Engineer: The target is the [ribosomal protein bS18]-alanine N-acetyltransferase from Acetobacter: MISFSDLMTSEKGSVFSPVFATLHATAFAETARWTEDAFTQLFATPGTEALLASVEEEPVGFILVRSVLDEAEILTLAVVPEWRRHGIARKLLQRLEQELDQKQVRKLFLEVSTTNTPAKKLYTSTGFITAGIRKRYYEDGSDAIVMAREITKA

The starting design is a 64-residue minibinder: RLKIKMMFAGLHRVKPKLRRRVERDYVRAALSAKSDEDLERKLDEHHEKYGDEVSEDLKRIDAQ

Where do they meet?

Analyst: Mainly along binder helix 2, which covers a nonpolar target patch of Val15, Phe16, Pro18 and Val19 and extends arginines toward the target's Glu57, Glu58 and Glu82. Binder helices 1 and 3 add contacts. All structures and binding outcomes here are computed, with no experiment behind them.

Engineer: Call the best design so far the parent. Is the predicted effect of the binder change L31D on affinity positive, negative or null?

Analyst: Strongly negative. Binder Leu31 rests against target Phe16, and the mutant has no reliable pose, perhaps because a charge replaces that nonpolar contact.

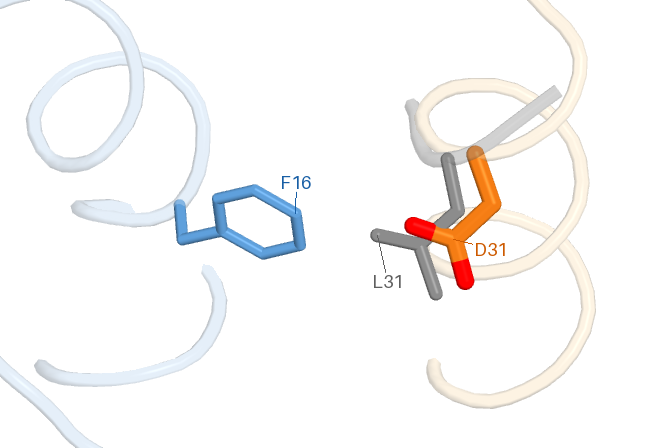
L31D on the parent's pose near target Phe16, with the old side chain gray, the new one orange and target residues blue. Throughout, dashed lines are the polar contacts of just the one model drawn; some don't hold up in repeat predictions, and the text doesn't count them.

Engineer: How does A30Y change affinity?

Analyst: It is predicted to stay about level, so the parent stays. Tyrosine keeps alanine's contact with target Phe16 and adds Val15, while binder Phe8 reaches target Val19. Binder Val27 and Leu31 lose packing, which may cancel the gain.

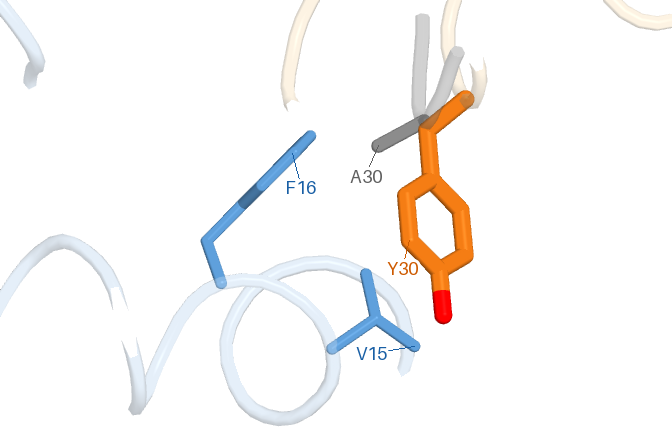
A30Y beside target Val15 and Phe16.

Engineer: True or false: V27A/L31N/L39R is predicted to bind less tightly than the parent.

Analyst: True, by a wide margin. In the parent, Val27 touches target Phe16, Val19 and Leu52, Leu31 touches target Phe16, and Leu39 target Val15. The mutant cannot be placed with confidence, plausibly because so much nonpolar surface goes at once.

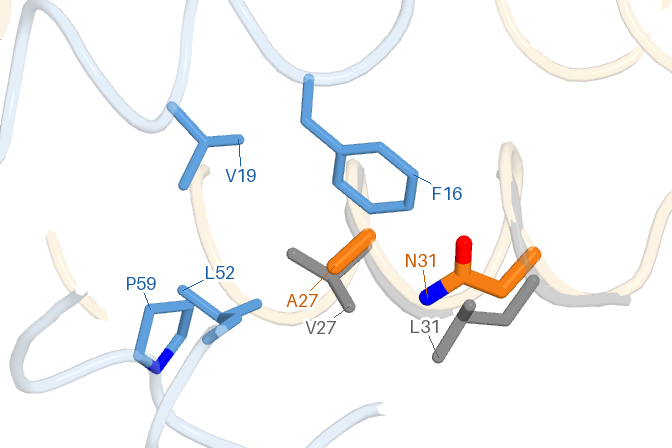
V27A and L31N on the parent's pose, with target Phe16, Val19 and Leu52.

Engineer: How would binding shift with R19E/R24N/A30I?

Analyst: It is expected to weaken sharply, with no dependable pose. Binder Arg19 pairs with target Glu82, and binder Arg24 lies along target Glu57 and Glu58. Losing positive charge there could hurt, as could isoleucine crowding target Phe16.

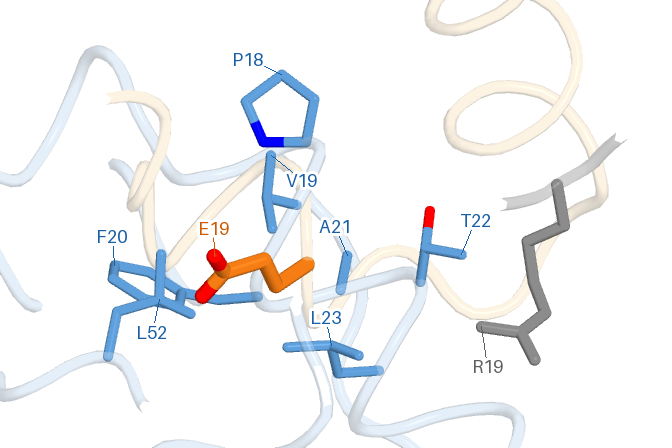
R19E on the parent's pose, with target residues including Val19, Thr22 and Leu23.

Engineer: Is R19N/E23D/Y26W deleterious to binding?

Analyst: Yes, severely, in the prediction. Asparagine cannot keep the salt bridge to target Glu82, aspartate shortens the side chain touching target Pro59, and tryptophan lacks the hydroxyl of binder Tyr26, which hydrogen-bonds to the target's Val15 backbone. The pose is uncertain and the blame cannot be divided.

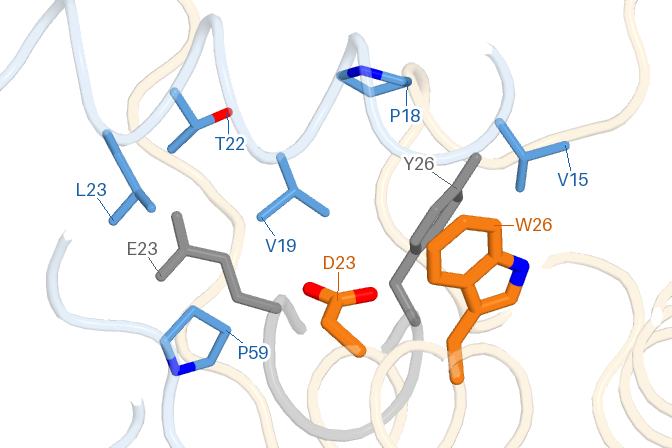
Y26W and E23D with target Val15, Pro18, Val19 and Pro59.

Engineer: Would R20Y/E23D/L31M strengthen the binder's grip?

Analyst: No, the modelled grip is much weaker, and no clear pose emerges. Losing binder Arg20's salt bridges to target Glu58 and Glu82 is one possible cause, though the changes beside target Pro59 and Phe16 may contribute.

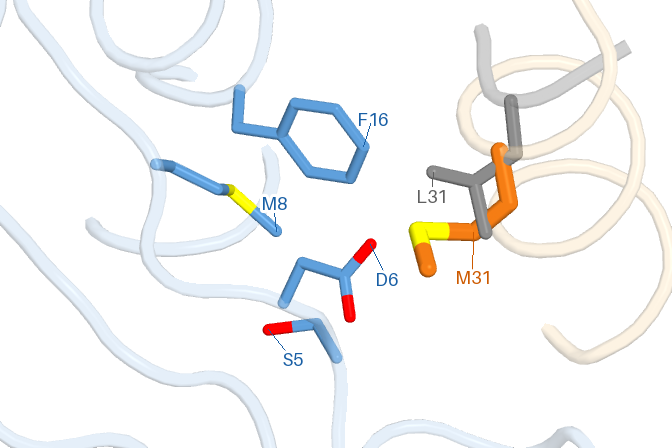
L31M with target Met8 and Phe16.

Engineer: Is the effect of R28D positive, negative or null?

Analyst: Predicted affinity drops steeply. Binder Arg28 forms a salt bridge with target Glu57. Aspartate presumably turns attraction into repulsion, and the mutant finds no convincing placement.

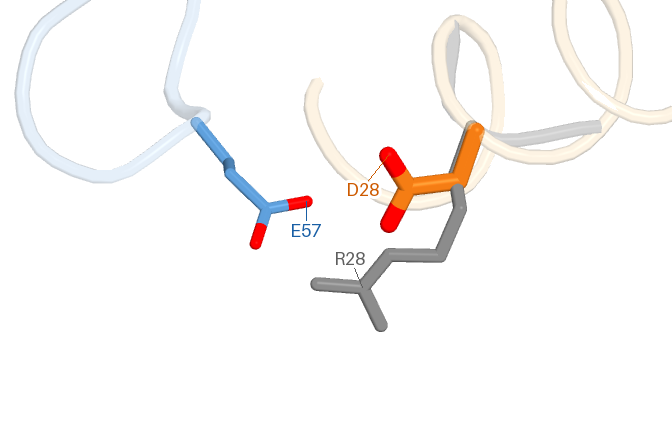
R28D on the parent's pose, with target Glu57.

Engineer: What does F8V do to affinity?

Analyst: Little or nothing, by the prediction, so it is not kept. Binder Phe8, in helix 1, has no steady contact in this parent. Valine touches target Pro18 without evident benefit.

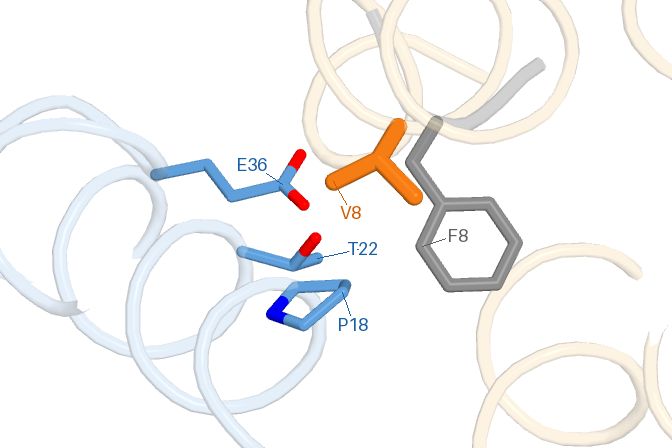
F8V with target Pro18, Thr22 and Glu36.

Engineer: True or false: H12Y/K15P/V27M loosens predicted binding.

Analyst: True, greatly. Binder His12 contacts target Ala25 and Arg33, while binder Lys15 sits in a loop with no steady partner. Proline might distort that loop, or methionine might fit poorly against target Phe16, but there is no trustworthy pose to judge from.

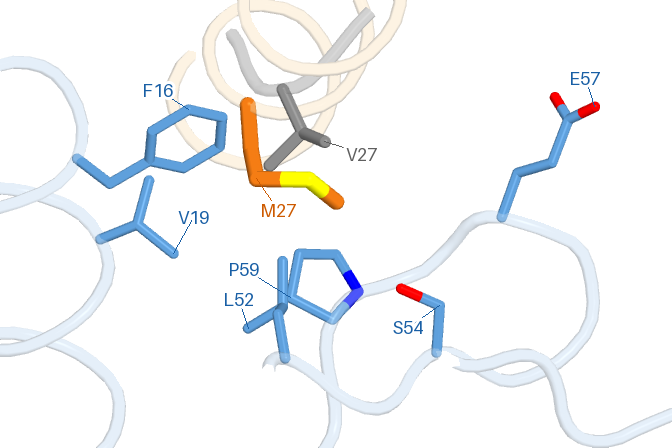
V27M with target Phe16, Val19 and Leu52.

Engineer: How would binding shift if the binder took on R24K?

Analyst: It is predicted to weaken. Lysine keeps the charge and still lies against target Glu57 and Glu58, so the contacts do not explain the loss.

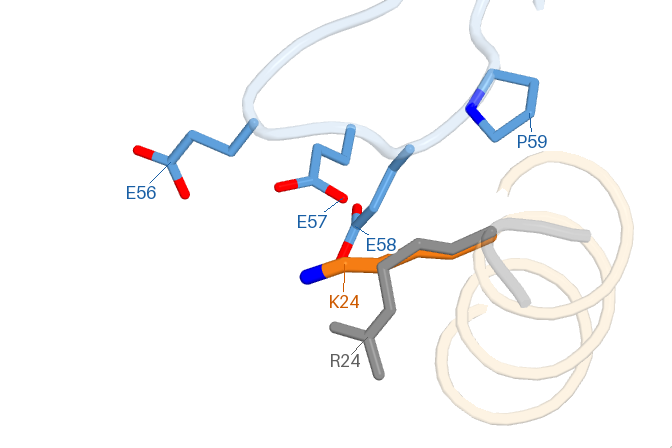
R24K beside target Glu57 and Glu58.

Engineer: Is E23S deleterious?

Analyst: No, it is predicted to help greatly, and this mutant becomes the parent. Serine keeps the contact with target Pro59, and binder Phe8 gains one with target Val19. The likely benefit is removing a negative charge from a partly nonpolar spot near the target's glutamates.

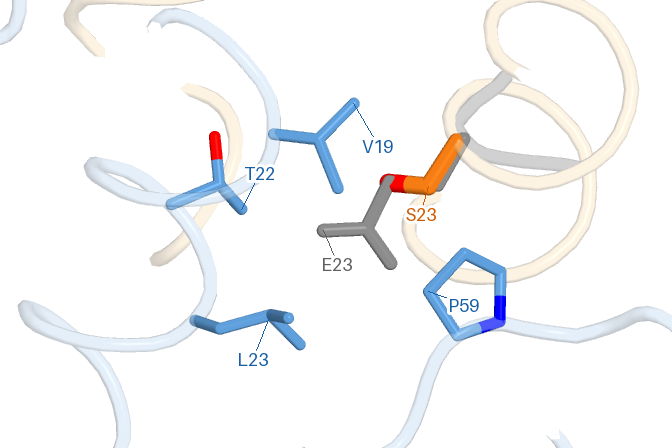
E23S with target Val19, Thr22, Leu23 and Pro59.

Engineer: Would F8A/Y26F/L39R strengthen this new parent's grip?

Analyst: No, computed binding is far weaker. Binder position 8 lets go of target Pro18 and Val19. Binder Phe26 still covers both but loses the hydrogen bond to the target's Val15 backbone, and binder Arg39 puts a charge by that valine. Any of these could matter.

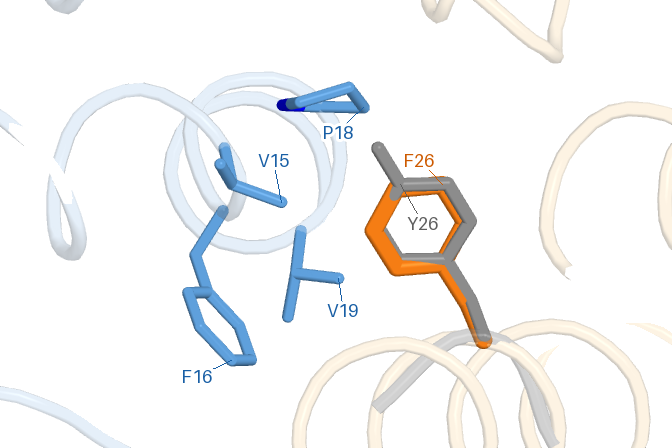
Y26F with target Val15, Phe16, Pro18 and Val19.

Engineer: Is R1N/S23L/L31D positive, negative or null for affinity?

Analyst: Positive in the prediction, and all three changes carry forward. Binder Leu23 reaches target Val19 and Thr22 as well as Pro59. Binder Asp31 trades packing against target Phe16 for a salt bridge with target Lys12, and position 1 has no steady contact either way. Binder Phe8 and Val27 lose some packing. Since L31D alone hurts the starting design, the leucine may be compensating, but no mutant isolates it.

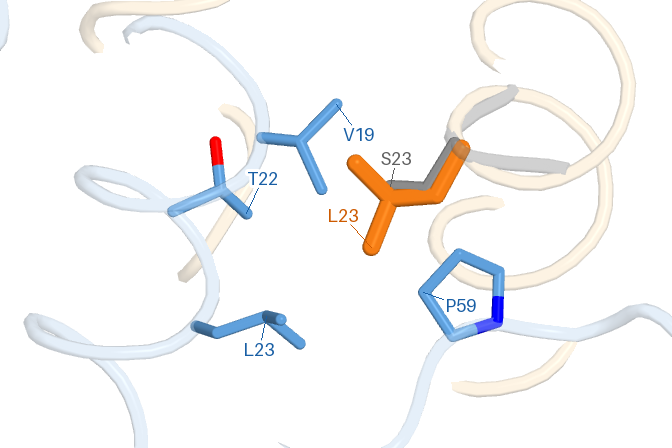
S23L with target Val19, Thr22, Leu23 and Pro59.

Engineer: How does L23F change affinity?

Analyst: It lowers predicted affinity a great deal. The ring adds a contact with the target's own Leu23, and others appear elsewhere. However, binder Arg19 comes off target Thr22 and Thr26, and binder Arg20 loses its bridge to target Glu82. The ring may be too bulky for the helix to seat properly.

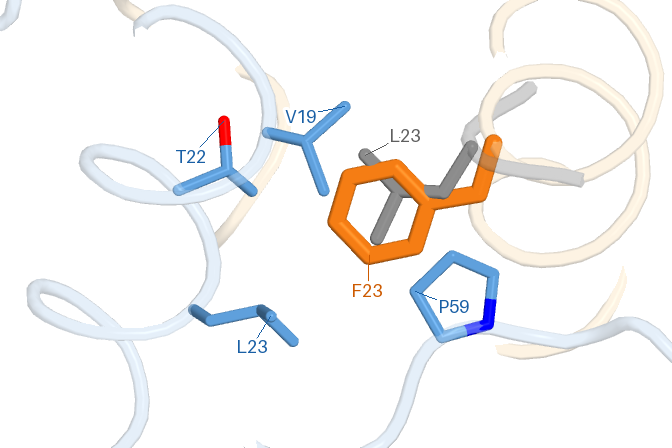
L23F with target Val19, Thr22, Leu23 and Pro59.

Engineer: True or false: L11F/H12G/D31E is expected to bind less tightly than the parent.

Analyst: True, much less. Binder Phe11 still meets target Thr22, but glycine gives up the hydrogen bond to target Arg33 and only grazes the surface. Binder Glu31 loses the bridge to target Lys12 despite keeping its charge. Either loss could contribute.

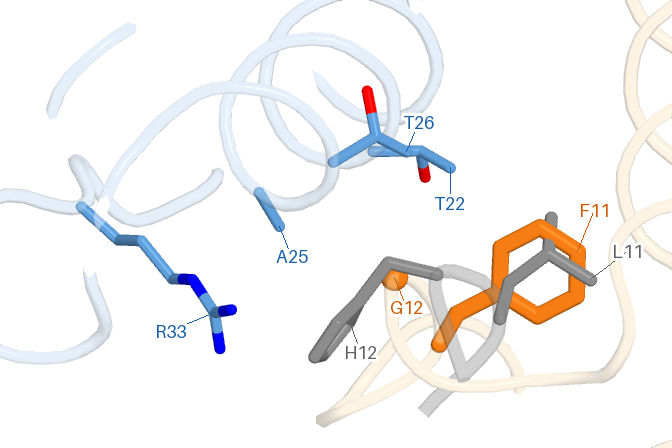
H12G and L11F with target Thr22, Ala25, Thr26 and Arg33.

Engineer: How would binding shift with H12Y alone?

Analyst: No real shift is predicted, and the parent stays. Like histidine, tyrosine lies against target Ala25 and hydrogen-bonds to target Arg33. That suggests the trouble with H12Y/K15P/V27M lies in the other changes, though the parent differs.

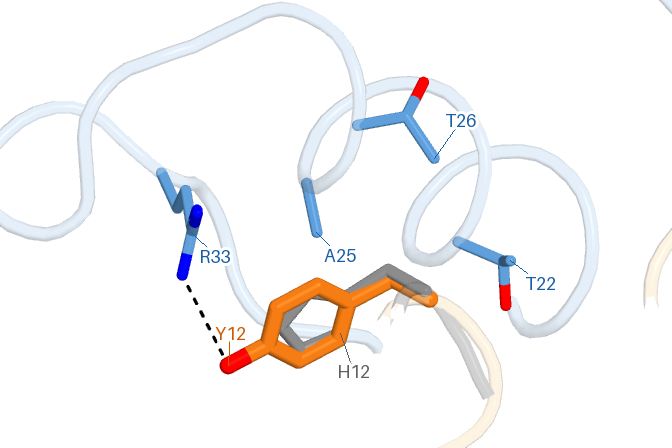
H12Y beside target Ala25 and Arg33.

Engineer: Is F8I/L11F/R19Y deleterious?

Analyst: Yes, modelled binding is far poorer. The binder shifts position, and none of the new residues holds a steady contact. Their predecessors' packing against target Pro18, Thr22 and Thr26 is gone, along with binder Arg19's bridge to target Glu82. No single change can be blamed.

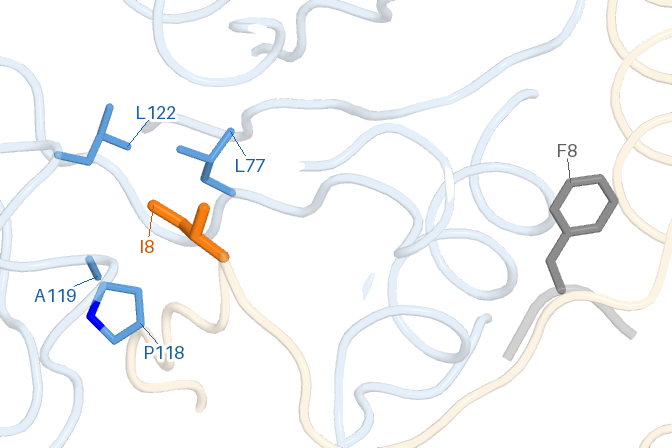
F8I with the parent laid onto the new pose, near target Leu77, Pro118, Ala119 and Leu122.

Engineer: Which design comes out best?

Analyst: The one carrying R1N/E23L/L31D relative to the start, with far better predicted binding: NLKIKMMFAGLHRVKPKLRRRVLRDYVRAADSAKSDEDLERKLDEHHEKYGDEVSEDLKRIDAQ

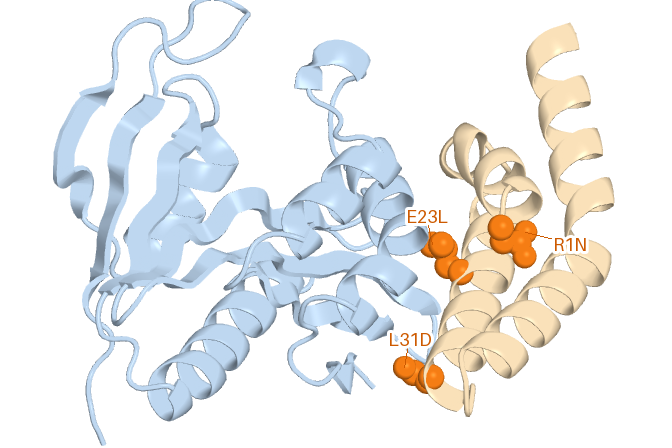
The final complex, with the target pale blue, the binder pale orange and side chains that differ from the start as orange spheres.

Engineer: What does this target want from a binder?

Analyst: The predictions favor a helix that covers the nonpolar patch and offers arginines to the neighboring glutamates. At binder position 23 they favor an uncharged side chain of limited size: serine far outdoes glutamate, leucine features in the best design, and phenylalanine appears too large. Binder Arg28 and Arg24 have support from single changes, with even lysine falling short at 24. The case for binder Arg19 and Arg20 is less direct.

On the patch, the favored binder keeps Tyr26 with its hydrogen bond and nonpolar Val27, Ala30 and Leu39, although tyrosine is tolerated at 30 in the starting design. Position 12 accepts histidine or tyrosine, both bonding to target Arg33. Position 31 depends on context, with aspartate favored only in a design where it reaches target Lys12. The predictions argue against acids facing the target's glutamates, stripping several nonpolar contacts together, and adding bulk that costs existing salt bridges.